Side-chain replacements in an antibody against a bacterial HMA domain

The target is a bacterial protein containing a heavy-metal-associated (HMA) domain, and the binder is an antibody Fv.

Target sequence: MTGTIQYAVPGMHCGHCERAVKEELAAVAGVSAVDVDLETKLVTVSGDALDDRPLRAAIEAAGYDAA

Starting heavy and light chains: VH: EVQLQQSGPELVKPGASVKISCKASGYDFTKYAMNWVKQSHGKNLEWIGLIYPKLDFTRYNQKFKGKATLTVDKSSRTAYMELLSLTSEDSAVYYCARGLHKGYKGGVWGAGTTVTVSS VL: DIQMTQTTSSLSASLGDRVTISCRASQDVEEILHWYQQKPDGTVNLLIFYADELESGVPSRFSGSGSGTDYSLTISNLEQEDIATYFCQQSFSRPRTFGGGTKLEIK

Folding the sequences together gives this model.
Amino acid sequence: MTGTIQYAVPGMHCGHCERAVKEELAAVAGVSAVDVDLETKLVTVSGDALDDRPLRAAIEAAGYDAA
Amino acid sequence: EVQLQQSGPELVKPGASVKISCKASGYDFTKYAMNWVKQSHGKNLEWIGLIYPKLDFTRYNQKFKGKATLTVDKSSRTAYMELLSLTSEDSAVYYCARGLHKGYKGGVWGAGTTVTVSS
Amino acid sequence: DIQMTQTTSSLSASLGDRVTISCRASQDVEEILHWYQQKPDGTVNLLIFYADELESGVPSRFSGSGSGTDYSLTISNLEQEDIATYFCQQSFSRPRTFGGGTKLEIK
């Protein structure tokens, strides 16, 4: 099913951070879009059959914690 | 200094499997994804997939699911790629490449492992 | 899959020249694009990441630019050591994909 999952990633402060998070999340199966809001520190992941654990793993691989 | 040391060249028969290694040094092995890349005919680069050593998750290019298997041994800081059911189309140079991570230098590639499939 | 096109497959230039290598994506890759240098011996080095950020230790004569679907790598003041094949690579969407490469020769 197509859906969205949103993560709080308070450690993101710059465009480099945004690109690193987008790069890692894009590698996860089912992800079709990633939106990062540096003001709110929210990452919104859109896709099909999204799974929380691989998505959190990708954020951690980018060097950040998902709250 | 960050280094990725890949195992030596492999000459293998069609239908067999091969497991190549990539030993990492000079950084925290668990903090970076390890990517694998195929280079055919000295030019065409294809991403095979990646593995997150700390998180024990893999991501594959769909083209290589069933062909390649990625694993790690954290204690020896070594990543492995096993290629199954080899054909002449699998003859290539295979690279491991460390991904980017906040606070660390980016992309480091191994020297490559040549796999030759010969009948 | 996102196709990455480097329309120039080989390029010949003189020492001291400025060259620009182009890379076009089949869709917007939001600057999640990297440039690699492959030396004749097979050694691969990251030069530029996220379209315009210079990797540590890479000479400042290398620079990257672009957005959306159009990206470029510029090498100013060419030196003999710049003989290599240059690849772009996107990590915006799975699978990660590479351009076909541009081979640079110094005359």

The site covers helical residues within H16–A27 and R53–A62, plus the loop residues V28, A29, G63 and Y64. Numbering is sequential along each chain. Antibody residues are marked heavy or light, and unmarked residues are the target's. All structures and binding effects here come from computation, not measurement. Each trial modifies the baseline, the best design so far, and is compared with it.

Trial 1 makes the replacement light R96N in CDR-L3, where the arginine grazes E23, E24 and A27. It is likely a setback. No reliable binding pose emerges, perhaps because a long, positive side chain suits the neighbouring glutamates even without close contact.

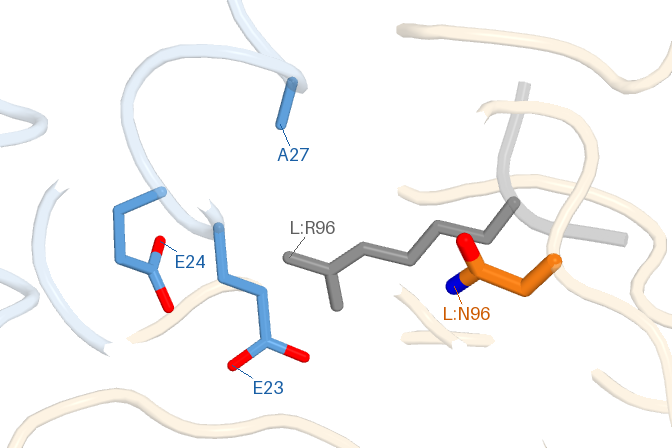
Light R96N beside E23, E24 and A27, with the old side chain gray, the new one orange and target residues blue. The close-ups each come from a single predicted structure, whose polar contacts are dashed; only those that persist from model to model count as bonds in the text.

Trial 2 tests light S93G, removing a CDR-L3 side chain that just brushes A26. This is predicted to be neutral for binding. The glycine has no stable target contact, while heavy K102 gains a backbone-to-backbone hydrogen bond with A62. The serine probably contributes little, and the baseline stays.

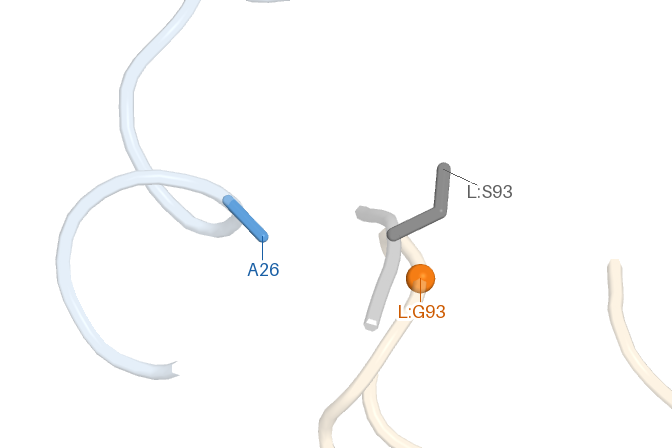
Light S93G near A26.

Trial 3 tests light R94N, next along that loop, where the arginine lies against A27, V28 and A29. Predicted binding improves, and the replacement is kept. Asparagine only skims A26 and A27. The heavy K102 bond to A62 appears again, though it came without benefit in trial 2. A smaller, neutral residue may suit this uncharged patch better.

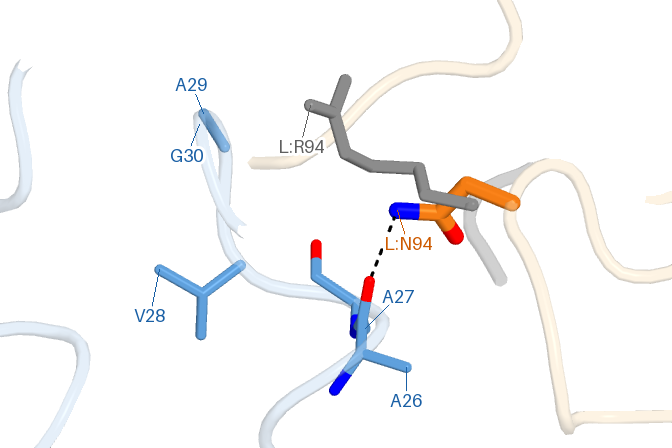
Light R94N with the stretch from A26 to G30.

Trial 4 tests light S91T in CDR-L3, where the serine presses against E23 and hydrogen-bonds to it. Modelled binding is worse than the baseline's. Threonine keeps both interactions, and heavy F57 gains contact with V28, so the contacts do not explain the loss. There may be little room for the added methyl group.

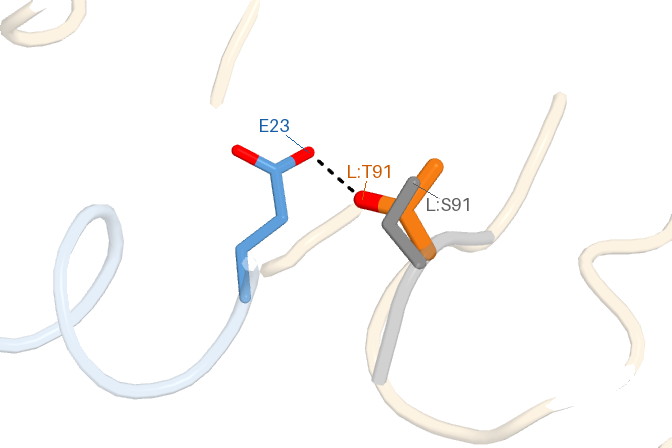
Light S91T beside E23.

Trial 5 pairs heavy K102I with light Y50F. The CDR-H3 lysine rests on G63 and Y64 and has the backbone bond to A62. The CDR-L2 tyrosine covers H16, R19, A20 and E23, hydrogen-bonding to R19 and E23. In the model, the pair appears to compromise binding. The pose becomes uncertain. Losing the tyrosine hydroxyl or the lysine's reach could be responsible, but the effects cannot be separated.

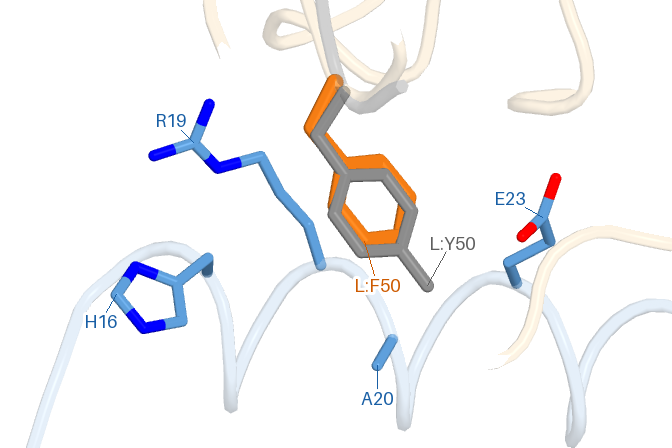
Light Y50F with H16, R19, A20 and E23.

Trial 6 tests heavy Y52F in CDR-H2, where the tyrosine sits on A58 and A61 and hydrogen-bonds to the E24 backbone. The replacement seems to hurt predicted binding. Phenylalanine contacts E60 and A61 and lacks the bond to E24. In this setting the hydroxyl probably helps position the ring.

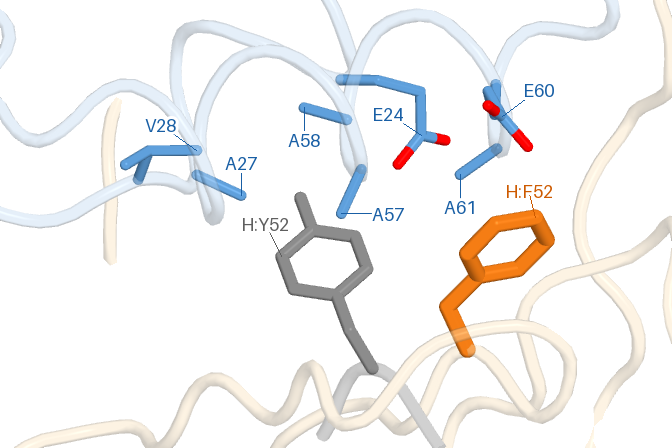
Heavy Y52F among E24, A27, V28, A57, A58, E60 and A61.

Trial 7 changes the same tyrosine with heavy Y52K and adds heavy K31D, at a CDR-H1 lysine in slight contact with E60 and A61. Together they are likely a setback. Heavy K52 forms a salt bridge with E24, while heavy D31 has no lasting contact. CDR-H3 also rearranges: heavy H101 leaves G63, heavy K102 leaves Y64 and moves its backbone bond to A61, and heavy G103 bonds to H16. The salt bridge may not repay the lost packing, though neither replacement is isolated.

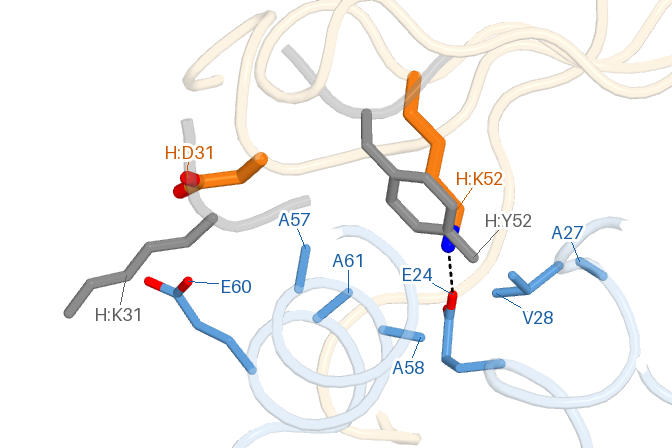
Heavy Y52K and heavy K31D, with target residues including E24, A58, E60 and A61.

Trial 8 tests light S91Y, at the serine bonded to E23. It is predicted to be strongly detrimental to binding. No dependable pose is found. Taken with the threonine result, this suggests a tight space that favors a very small side chain.

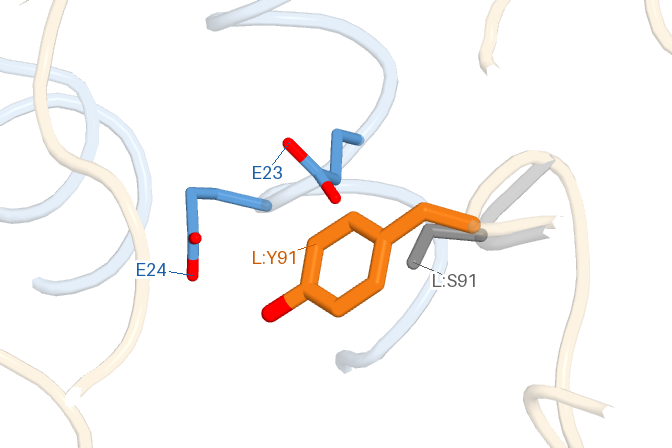
Light S91Y laid onto the baseline pose, beside E23 and E24.

Trial 9 tests light N94Q, where the asparagine skims A26 and A27. Computed binding improves, making this the baseline. Glutamine settles against both alanines, and heavy R59 gains a hydrogen bond to the A26 backbone. The extra methylene probably supplies useful reach without arginine's bulk or charge.

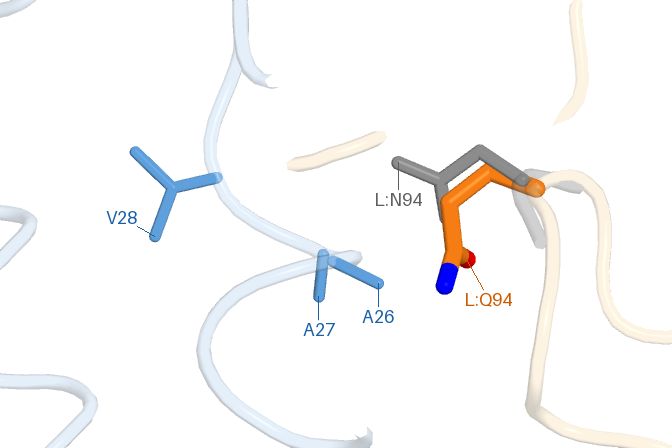
Light N94Q with A26, A27 and V28.

Trial 10 tests heavy L55I in CDR-H2, where the leucine lies on R53 and A57. Predicted binding is better than the baseline's, so the replacement carries forward. Isoleucine keeps those contacts and adds P54. Elsewhere, heavy H101 meets A62 and light R96 bonds to the E23 backbone. Branching closer to the backbone may fit this surface more snugly.

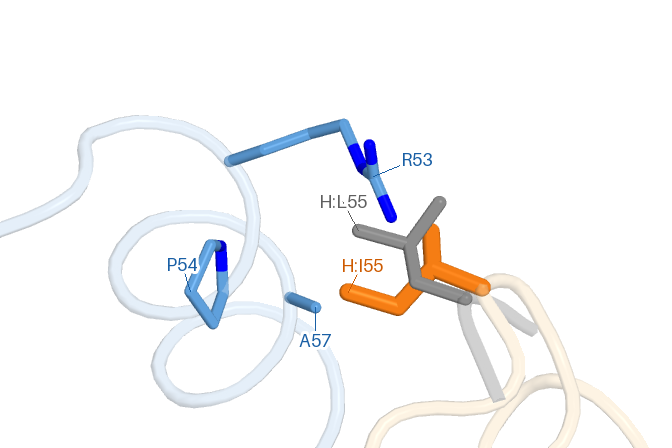
Heavy L55I against R53, P54 and A57.

Trial 11 combines heavy Y104W, at a CDR-H3 tyrosine that grazes H16, with light R96T, at the arginine now bonded to E23. The pair appears to compromise modelled binding severely. Neither new residue holds a target contact. Heavy K102 loses Y64 and light Q94 loses A26, although heavy R59 gains a bond to the V28 backbone. Trial 1 makes the missing arginine a plausible cause, but the tryptophan may contribute.

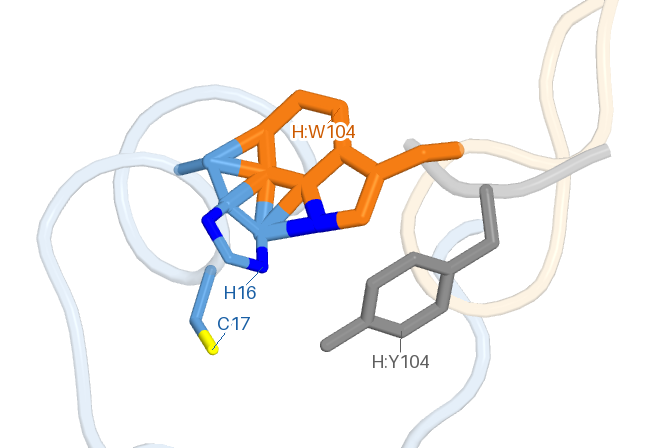
Heavy Y104W near H16 and C17.

Trial 12 pairs heavy Y52L with heavy F57Y, both in CDR-H2. The tyrosine contacts A58 and A61 and bonds to the side chain and backbone of E24, while the phenylalanine rests on V28 and P54. The pair seems to help predicted binding, and both are kept. Heavy L52 lies on A57 and A58, and heavy Y57 retains the ring contacts while adding a hydrogen bond to the A29 backbone. Light R96 gains a salt bridge with E24, and heavy R59 loses its bond to A26. The new polar links may outweigh those lost, but the credit cannot be divided.

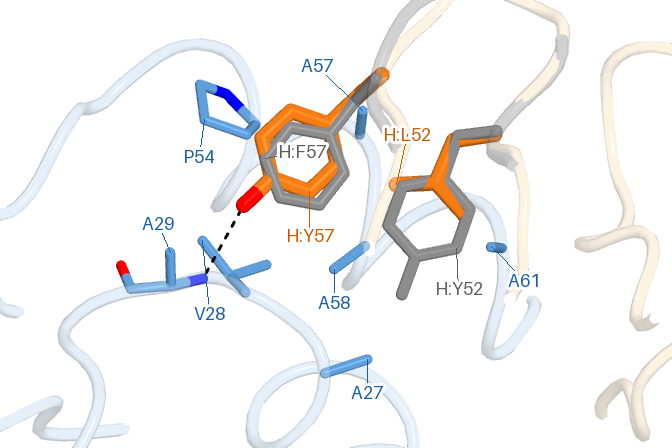
Heavy Y52L and heavy F57Y, with target residues including V28, A29, P54, A57 and A58.

Trial 13 tests light Y50E, at the tyrosine that spans H16, R19, A20 and E23 and bonds to E23. It is likely a major setback. The model cannot place the antibody with confidence. Glutamate gives up the broad aromatic surface and brings negative charge toward E23, either of which could explain the loss.

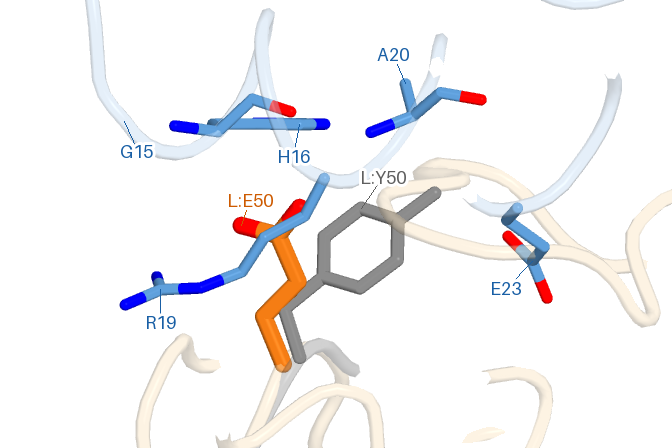
Light Y50E laid onto the baseline pose, with G15, H16, R19, A20 and E23.

Trial 14 tests heavy Y57L, where the tyrosine covers V28 and P54 and bonds to A29. This is predicted to be highly detrimental to binding. Leucine reaches only P54. Heavy L52 loses A58 and light R96 loses its salt bridge, though heavy R59 regains its bond to A26. The tyrosine probably braces this part of the interface by spanning loop and helix.

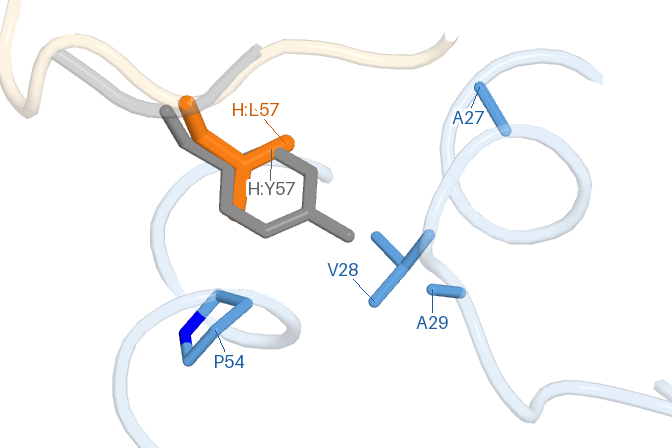
Heavy Y57L with A27, V28, A29 and P54.

Trial 15 tests light Q94R, restoring the starting residue where glutamine rests on A26 and A27. Predicted binding deteriorates sharply. Arginine contacts A27 and A29 and hydrogen-bonds to the backbones of A26, V28 and V31, while heavy R59 loses its packing against A27. The added bonds make this hard to explain from contacts alone, but the larger, charged residue may disturb heavy R59.

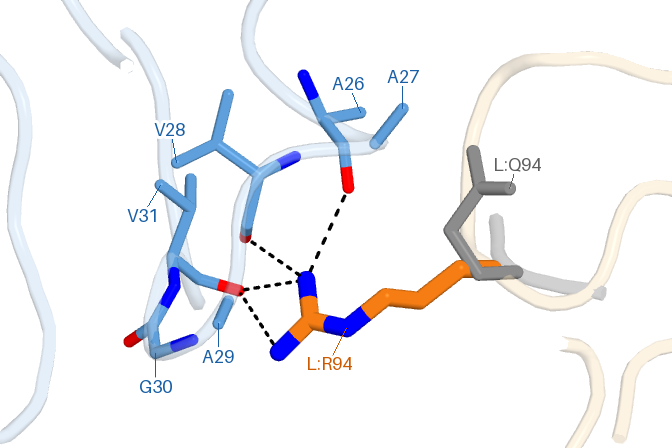
Light Q94R with the stretch from A26 to V31.

Trial 16 tests heavy L52F, where the leucine lies on A57 and A58. Modelled binding is on par with the baseline's, so leucine stays. Phenylalanine keeps both contacts and adds A61. With heavy Y57 present, either nonpolar side chain seems adequate, unlike the loss that phenylalanine brought against tyrosine in trial 6.

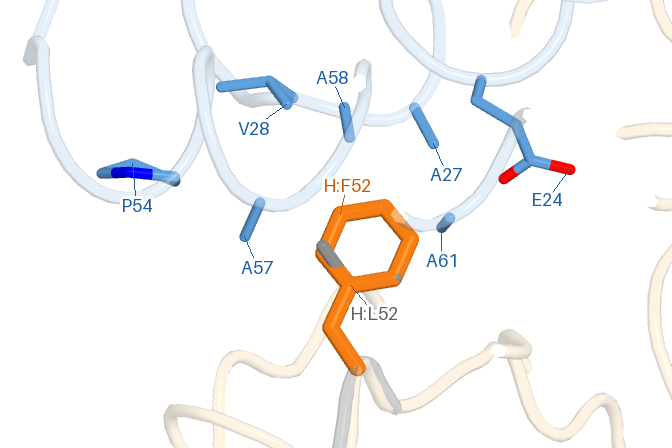
Heavy L52F, with target residues including A57, A58 and A61.

The best design comes from trial 12 and carries heavy Y52L, L55I and F57Y with light R94Q. It is predicted to bind far better than the starting antibody, and its interface is modelled with confidence.

Final heavy and light chains: VH: EVQLQQSGPELVKPGASVKISCKASGYDFTKYAMNWVKQSHGKNLEWIGLILPKIDYTRYNQKFKGKATLTVDKSSRTAYMELLSLTSEDSAVYYCARGLHKGYKGGVWGAGTTVTVSS VL: DIQMTQTTSSLSASLGDRVTISCRASQDVEEILHWYQQKPDGTVNLLIFYADELESGVPSRFSGSGSGTDYSLTISNLEQEDIATYFCQQSFSQPRTFGGGTKLEIK

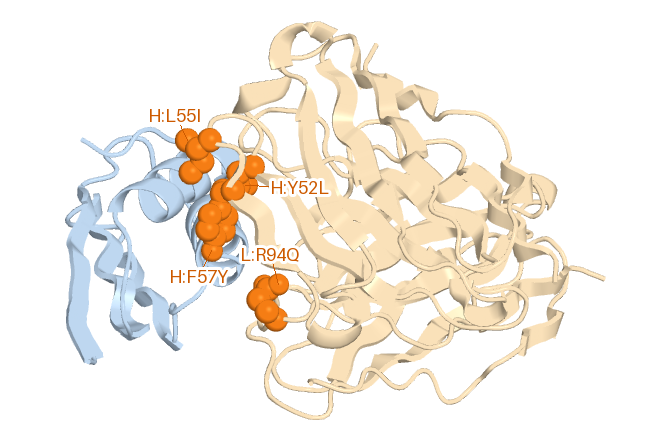
The final complex, with the target pale blue, the antibody pale orange and the changed side chains as orange spheres.

The predictions favor polar partners for the target's glutamates. Light H34, S91 and Y50 hydrogen-bond to E23, and light R96 forms a salt bridge with E24. Light position 91 does best small, 50 as tyrosine and 96 as arginine. Salt bridges from light E30 to K22 and heavy K54 to E60, along with heavy K102 lying on G63 and Y64, also support the modelled interface, though none is probed alone.

Across V28, P54, A57 and A58, the predictions favor close nonpolar packing: leucine or phenylalanine at heavy 52, isoleucine at heavy 55, and at heavy 57 a tyrosine whose hydroxyl reaches the A29 backbone. Against A26 and A27 they favor a neutral, medium-length glutamine at light 94. They disfavor enlarging light 91, an acid at light 50, a short residue at light 96, leucine at heavy 57 and arginine at light 94, despite that arginine's extra hydrogen bonds.